# Side-chain swaps in a minibinder against a phage tail assembly protein

Target, a phage tail assembly protein: MDLSIKLKKPINAHGRDIEELHFSEPTGQLVVQLGEPYFHMAGGGFRELPEVTVNYVVRLAKVPRSAAESMAPGDRKAFFAKLLPFLLPSEVEEEVNG

Starting design, a minibinder of 74 residues: SREERRRRYREMFLENFGLPDGEEALEILREGFGQKLAAAAGASPETRELYLDLLVVVEEALREAREEERRRRQ

Folding the sequences together gives this model.
Amino acid sequence: MDLSIKLKKPINAHGRDIEELHFSEPTGQLVVQLGEPYFHMAGGGFRELPEVTVNYVVRLAKVPRSAAESMAPGDRKAFFAKLLPFLLPSEVEEEVNG
Amino acid sequence: SREERRRRYREMFLENFGLPDGEEALEILREGFGQKLAAAAGASPETRELYLDLLVVVEEALREAREEERRRRQ
């Protein structure tokens, strides 16, 4: 499935300013490699791990790490939000099934 | 319980997508769960209920984020 987000602040990747990231949904193998871009807190919440989110940007959107690190915080959050539907249902299914 | 699951996810979404820039991310999340629900037409009732709950929760989180933003501007 092809995914995209529009960036509020363009980033320079491959010698060009880009205003949109295009990427595929993460595979199970990639999630094993990179870990989840959040950790679970006592009491049931979770917190984003921005460093891990950046790793997903590099791998999925195929941009240099320096470009991914230069993303505005809001754009990183948007990317994180785009990933969550592919990760969270797995967590909820796991909870239901045990 | 279903109510506990909703409460847990609402806290999660507000924690990660709260002010000042969280509204756009929550809109993206809403769209994503909507797409997952639409794609789940052949899925079990339990799976569809799960996506519906996530949609309701993100809608609630959006409402709260917008209210919190308004309060902070006062």
């Amino acid at each position: 499935m092809d995914l995209s987000i529009k960036l509020k602040k363009p980033i320079n990747a491959h010698g060009r300013d880009i205003e949109e990231l295009h990427f595929s949904e993460p595979t199970g193998q990639l999630v094993v490699q990179l870990g989840e871009p959040y950790f679970h807190m006592a009491g049931g919440g979770f917190r984003e791990l921005p460093e891990v989110t950046v790793n997903y940007v590099v791998r999925l959107a195929k941009v240099p790490r320096s470009a991914a690190e230069s993303m505005a915080p809001g754009d990183r959050k948007a990317f994180f939000a785009k990933l969550l539907p592919f990760l969270l249902p797995s967590e909820v299914e796991e909870e239901v099934n045990g | 319980s279903r109510e506990e699951r909703r409460r847990r996810y609402r806290e999660m979404f507000l924690e990660n997508f709260g002010l000042p820039d969280g509204e756009e991310a929550l809109e993206i999340l809403r769209e994503g769960f909507g797409q997952k629900l639409a794609a789940a037409a052949g899925a079990s009732p339990e799976t569809r209920e799960l996506y519906l709950d996530l949609l309701v929760v993100v809608e609630e989180a959006l409402r709260e984020a917008r209210e919190e933003e308004r309060r902070r501007r006062q």

The site on the target combines a strand running through Gly44 to Glu48, a helical stretch from Lys77 to Phe86, and the loop that follows it. In the starting design, binder helix 1 lies along the strand and reaches the helical stretch. Helix 2 covers target Ala81 and Pro85, and helix 3 meets the loop at target Pro89 and Val92.

All structures and outcomes described here come from a structural model and are plausible but unverified predictions. Each step applies one or more swaps to the best design so far, and every swap refers to a binder residue.

## Helix 2 and the surface around target Pro85

The first step, p.Phe33Leu, leaves predicted binding about the same. Binder Leu33 rests against target Pro85 just as the phenylalanine does, which suggests that this contact does not require an aromatic ring. Elsewhere, binder Thr47 and Tyr51 gain hydrogen bonds to the target loop, while Leu29, Leu50 and Tyr51 give up some packing. The swap is not carried forward.

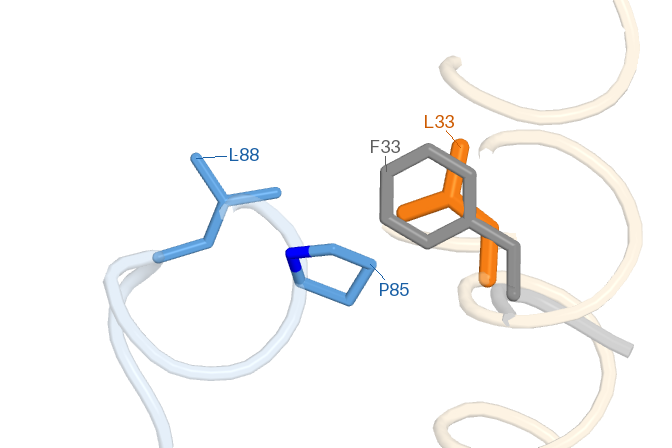
The p.Phe33Leu swap beside target Pro85 and Leu88, with the old side chain in gray, the new one in orange and target residues in blue. These views use one predicted model apiece and draw its polar contacts as dashes; a bond that most other predictions lack is treated as absent in the text.

The next swap, p.Leu29Ile, is predicted to weaken binding. Binder Leu29 spans a nonpolar patch made of target Ala81, Leu84 and Pro85, whereas isoleucine reaches only Ala81. The two side chains are equal in size, but isoleucine branches closer to the backbone, so the likely cause is poorer reach across the patch. Leucine stays.

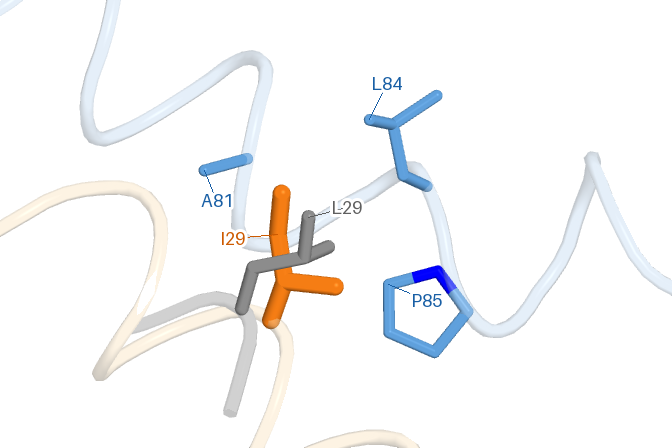
The p.Leu29Ile swap with target Ala81, Leu84 and Pro85.

With p.Gly32Ala, the modelled interface deteriorates. Binder Gly32 only grazes target Pro85, and the added methyl group presses against it. The binder also shifts on the target, and its Leu50 loses contact with target Val92. Glycine probably leaves room for the proline ring to approach helix 2, so that a new contact here comes at the expense of the overall fit. The swap is dropped.

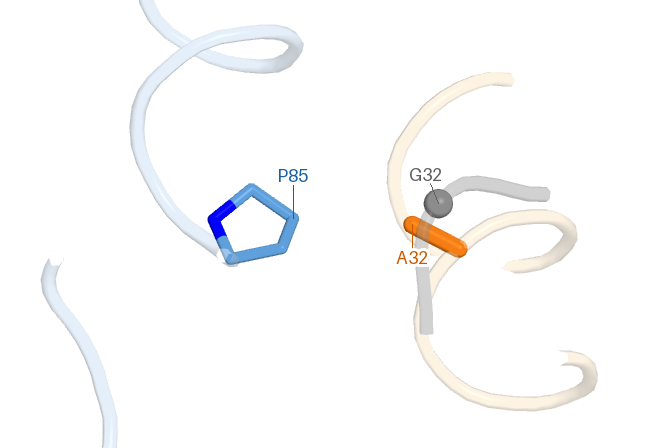
The p.Gly32Ala swap next to target Pro85.

## Helix 1 along the target strand

Predicted binding is essentially unchanged by p.Arg8Glu. Binder Arg8 lies against target Gly44 and forms a salt bridge with target Glu95. Glutamate trades these for a hydrogen bond to target His40 and contact with target Gly45. The new partners may compensate for the old, which would explain why a charge reversal is tolerated. The starting design remains the best design so far.

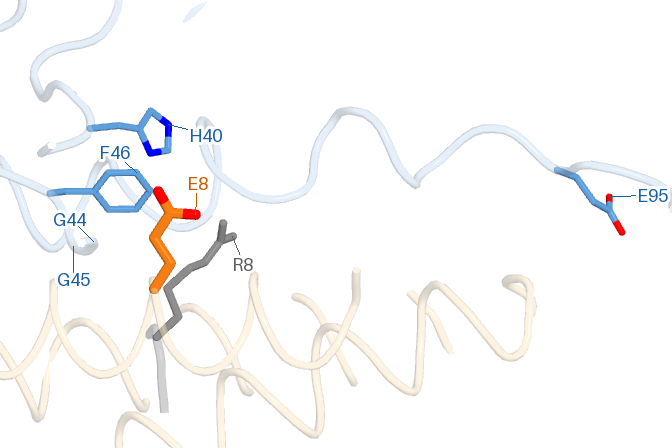
The p.Arg8Glu swap among target His40, Gly44, Gly45, Phe46 and Glu95.

The paired swap p.Asn16His/p.Phe17Met is predicted to diminish binding. Binder Asn16 hydrogen-bonds to the backbone of target Phe46 and Glu48, and its own backbone bonds to target Lys77. Histidine still touches target Phe46, Glu48 and Phe80 but makes none of those bonds. Next door, binder Phe17 sits against target Phe80, Ala81 and Leu84, while methionine only skims the helical stretch.

An asparagine amide can both donate and accept hydrogen bonds, which suits an exposed strand backbone, and a rigid ring suits the adjacent nonpolar surface. Either loss could account for the result, and neither swap is kept.

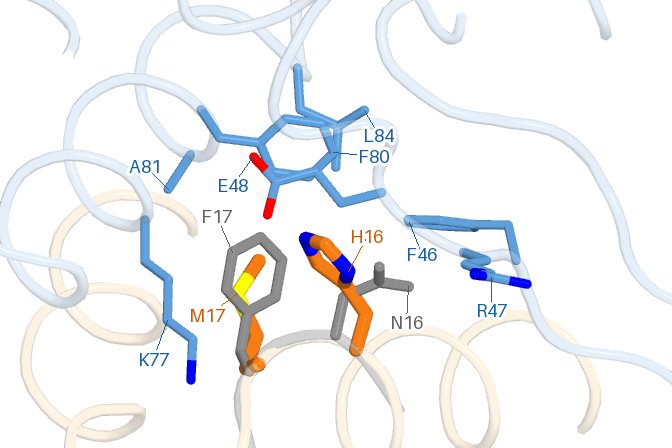
The p.Asn16His/p.Phe17Met swaps with target Phe46, Arg47, Glu48, Lys77, Phe80, Ala81 and Leu84.

## The target's helical stretch and its neighbours

Predicted binding is weaker after p.Phe33Gln. Where binder Phe33 lies firmly on target Pro85, glutamine makes only glancing contact with target Pro85 and Leu88. Binder Tyr9, Asn16 and Leu29 also lose some packing, although helix 3 picks up target Ser90. Since leucine is tolerated at this position, the polar amide is the probable fault in these nonpolar surroundings. The swap is discarded.

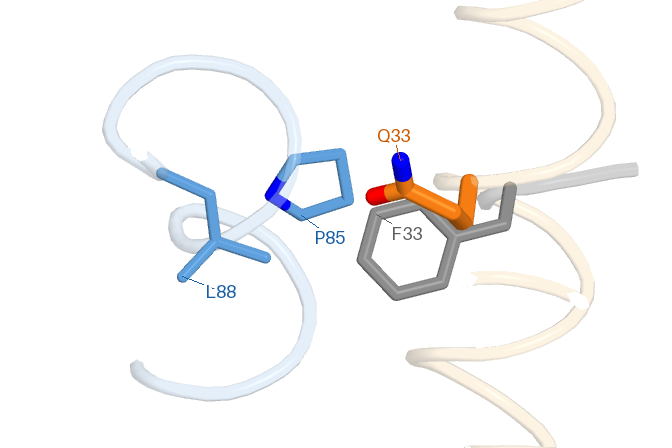
The p.Phe33Gln swap beside target Pro85 and Leu88.

The modelled interface also deteriorates with p.Leu29Ala. Alanine gives up the leucine's contacts with target Leu84 and Pro85 and scarcely reaches target Ala81. The salt bridge from binder Glu15 to target Arg47 disappears too. Taken with the isoleucine result, this suggests that nonpolar character alone is insufficient at binder position 29, and that length and shape matter. Leucine is again retained.

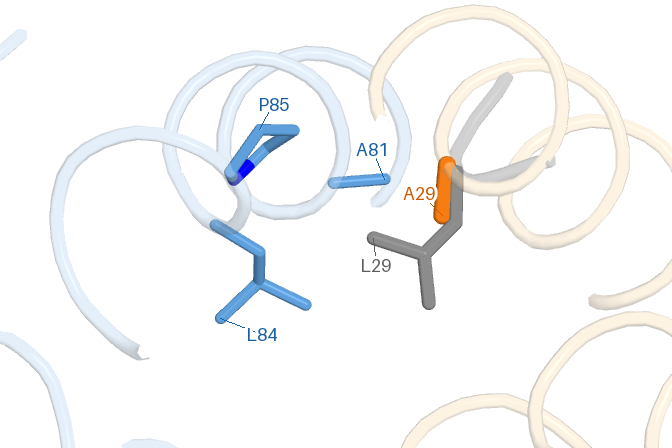
The p.Leu29Ala swap facing target Ala81, Leu84 and Pro85.

The step p.Glu24Lys/p.Gly32Phe is predicted to weaken binding. Binder Glu24 forms a salt bridge with target Lys8, whereas lysine, carrying the same charge as that partner, settles against target Ala78. Binder Phe32 lands on target Pro85, but binder Phe33 loses that proline, and binder Leu29 and Tyr9 lose target Leu84 and Leu88, respectively. Crowding at position 32 would agree with the alanine result, though the broken charge pair may also contribute. Both swaps are set aside.

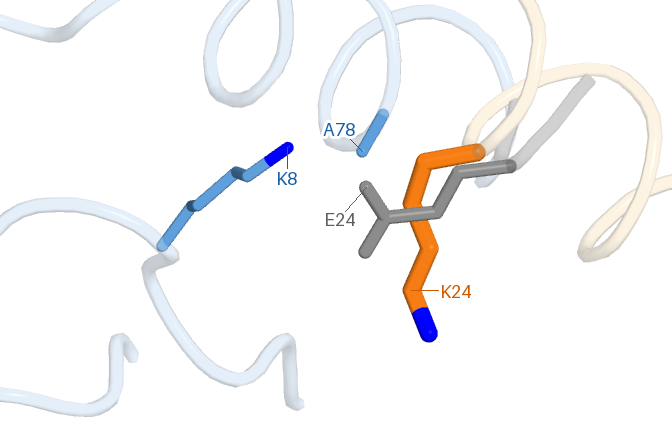
The p.Glu24Lys swap with target Lys8 and Ala78.

With p.Met12Leu/p.Ile28Thr, predicted binding is far weaker. Beforehand, binder Met12 covers target Gly45 and Phe46, and binder Ile28 lies across target Ala78, Ala81 and Lys82. Afterwards the binder cannot be placed reliably, so there are no new contacts to interpret. A branched leucine might fit poorly against the strand, or the smaller, more polar threonine might serve the helical surface badly, but the step cannot separate these possibilities. The starting design stands.

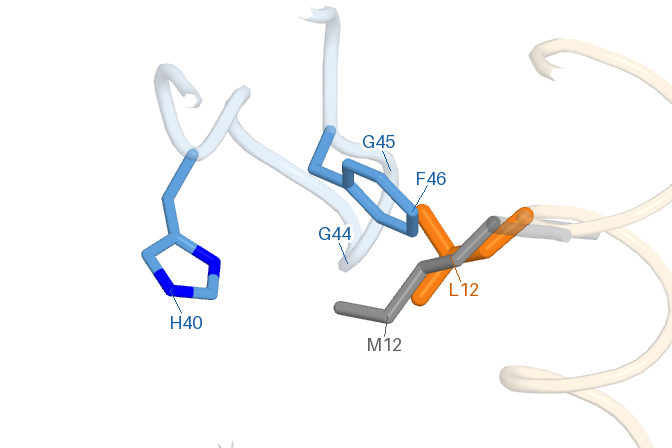
The p.Met12Leu swap with target His40, Gly44, Gly45 and Phe46.

## Helices 2 and 3 near the target loop

The single swap p.Leu50Phe is predicted to strengthen binding. Binder Leu50 contacts target Val92, while phenylalanine merely brushes target Pro89, so its own contacts do not explain the gain. Nearby, binder Phe33 now reaches target Leu88 and binder Tyr51 leaves target Pro89. The larger ring may act indirectly by rearranging the packing around the loop. This variant becomes the best design so far.

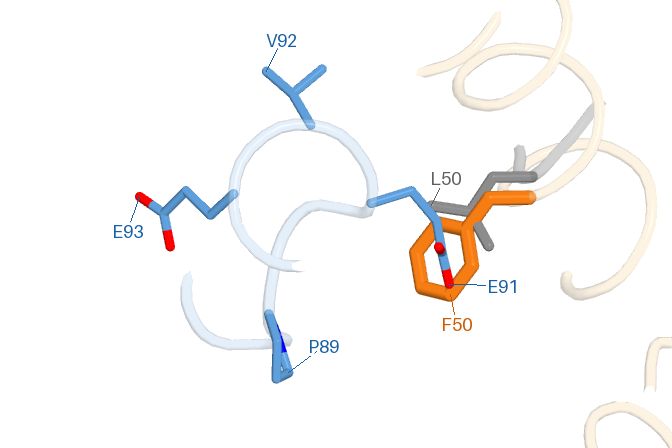
The p.Leu50Phe swap near target Pro89, Glu91, Val92 and Glu93.

On that background, p.Glu24Asp/p.Phe50Asn makes the modelled interface deteriorate. Binder Asp24 preserves the salt bridge to target Lys8 and also rests against that residue. Binder Asn50 lightly touches the target loop from Pro89 to Val92, and binder Tyr9 loses target Leu88. With the charge pair intact, the loss of nonpolar bulk at position 50 is the likelier cause, although it is not tested alone. Glu24 and Phe50 stay in the binder.

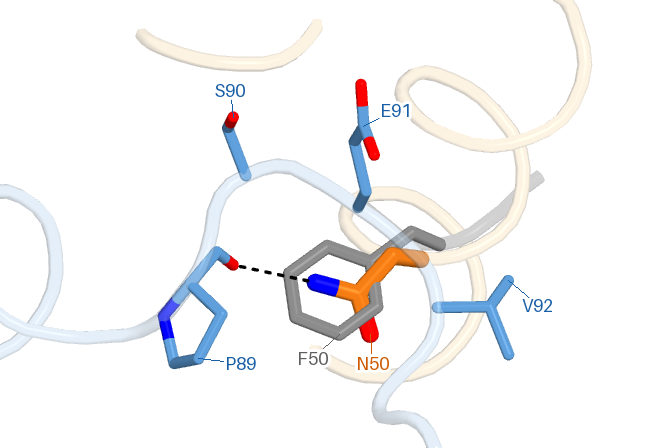
The p.Phe50Asn swap along target Pro89, Ser90, Glu91 and Val92.

The step p.Arg5Leu/p.Glu46Ser makes no appreciable difference to predicted binding. Neither binder position has a stable contact with the target before or after, which probably explains why such marked changes in chemistry count for so little. These swaps are not adopted.

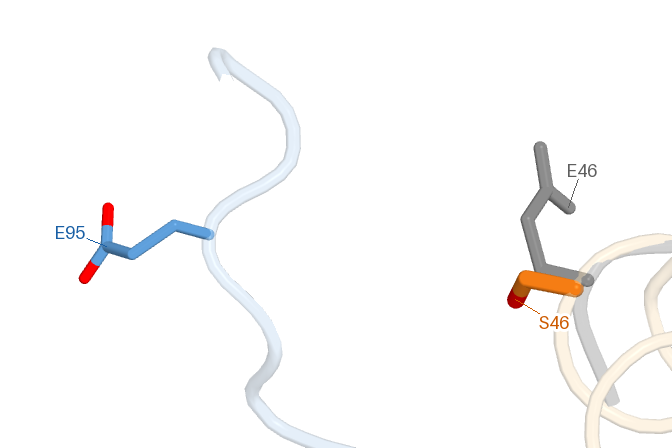
The p.Glu46Ser swap shown with target Glu95.

The swap p.Lys36Gly is predicted to diminish binding sharply. In the best design so far, binder Lys36 lies against target Pro85 and Phe86, presumably using the hydrocarbon part of its long side chain. Glycine makes no lasting contact, and binder Tyr9 again loses target Leu88. Glycine also tends to destabilize helices, so a looser helix 2 may add to the cost of the missing packing. Lysine is kept.

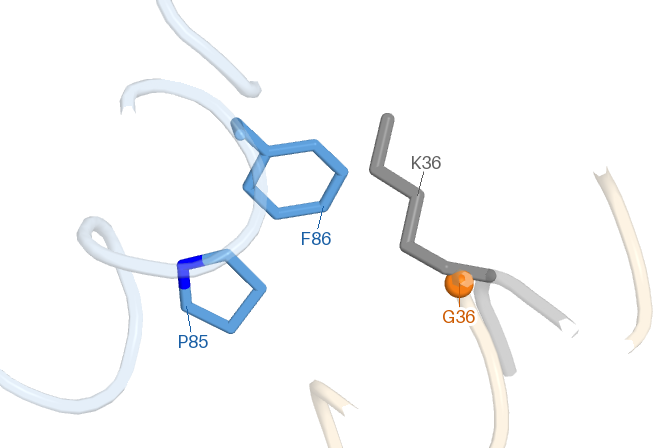
The p.Lys36Gly swap beside target Pro85 and Phe86.

Predicted binding is weaker with p.Lys36Met/p.Phe50Lys. Binder Met36 holds target Pro85 but not Phe86. Binder Lys50 exchanges the ring's light touch on target Pro89 for contact with target Val92 and a hydrogen bond to its backbone. The binder shifts, however, and its Tyr9 parts from target Leu88. The new bond apparently does not offset the disturbed packing, for which either swap could be responsible. Neither goes forward.

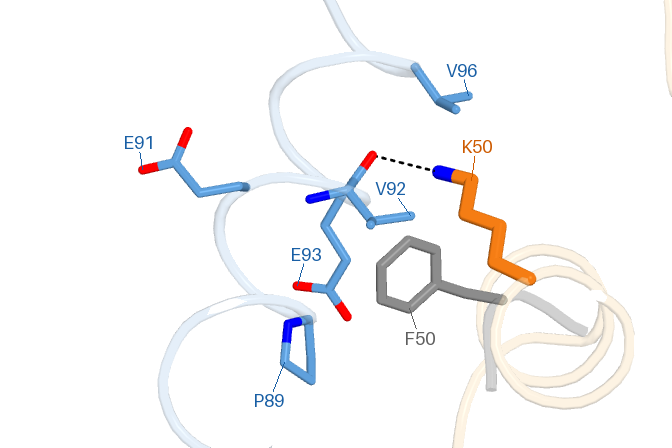
The p.Phe50Lys swap with target Pro89, Glu91, Val92, Glu93 and Val96.

The swap p.Tyr51Trp is predicted to boost binding. Binder Tyr51 has no persistent target contact once Phe50 is present, whereas tryptophan reaches target Pro85. Its larger ring system plausibly bridges the gap from helix 3, and aromatic faces generally pair well with proline rings. Although binder Met12 loses contact with target Gly45, the variant carrying Phe50 and Trp51 becomes the best design so far.

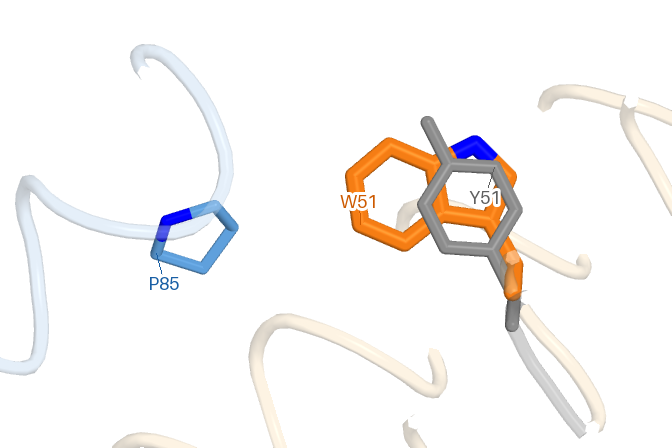
The p.Tyr51Trp swap next to target Pro85.

## Packing at target Phe46 and Pro85

With p.Met12Ala/p.Phe33Ile, the modelled interface improves greatly. Binder Met12 at this stage contacts only target Phe46, while the smaller alanine meets both Gly45 and Phe46. Binder Ile33 just grazes target Pro85, in place of the phenylalanine's contacts with Pro85 and Leu88. Other binder residues gain: Phe13 meets target Phe46, Asn16 meets target Phe80, and Phe50 meets target Leu88. Binder Leu29 loses target Ala81.

Smaller side chains may let their neighbours settle closer to the target. Neither swap is tested alone, so the credit belongs to the pair, and both are kept.

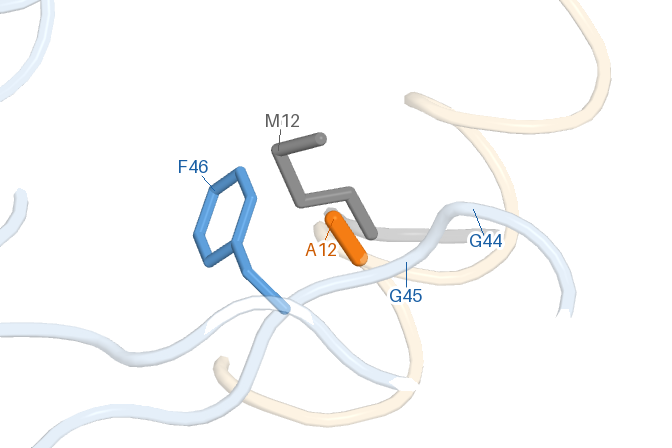
The p.Met12Ala swap against target Gly44, Gly45 and Phe46.

## The whole interface

The best design overall carries p.Met12Ala/p.Phe33Ile/p.Leu50Phe/p.Tyr51Trp. Its predicted binding is far stronger than that of the starting design, and its interface is modelled with confidence.

Final design: SREERRRRYREAFLENFGLPDGEEALEILREGIGQKLAAAAGASPETREFWLDLLVVVEEALREAREEERRRRQ

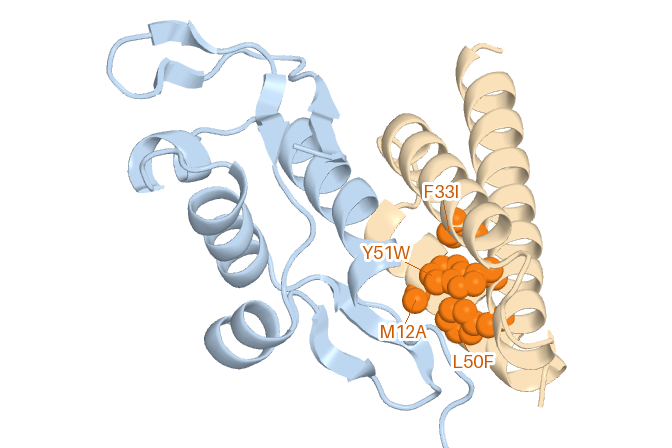
The whole final complex, with the target in pale blue, the binder in pale orange and the side chains that differ from the start as orange spheres.

The predictions favor a binder that surrounds target Pro85 and its nonpolar neighbours with well-fitted side chains. Binder position 29 does best with the reach of leucine, and position 36 with a long side chain such as lysine that also meets target Phe86. Large aromatic residues are favored at binder positions 50 and 51, where together they cover target Pro85, Leu88 and Pro89. Binder position 33 appears to need nonpolar character but no ring. Binder Phe17 and Ile28 cover more of the helical stretch and seem worth preserving, though each is changed only as part of a pair.

Along the target strand, the favored design keeps the amide of binder Asn16 for hydrogen bonds to the target backbone and has a small Ala12, supported only in combination with Ile33. Acidic residues at binder positions 15 and 24 pair with target Arg47 and Lys8, while binder positions 5, 8 and 46 tolerate the changes tried. The predictions argue against adding bulk at binder Gly32, shortening or reshaping Leu29, making position 33 polar, or removing the side chain of Lys36. On the less direct evidence of paired swaps, they also disfavor a positive charge at binder position 24, a polar residue at position 50, and Leu12 together with Thr28.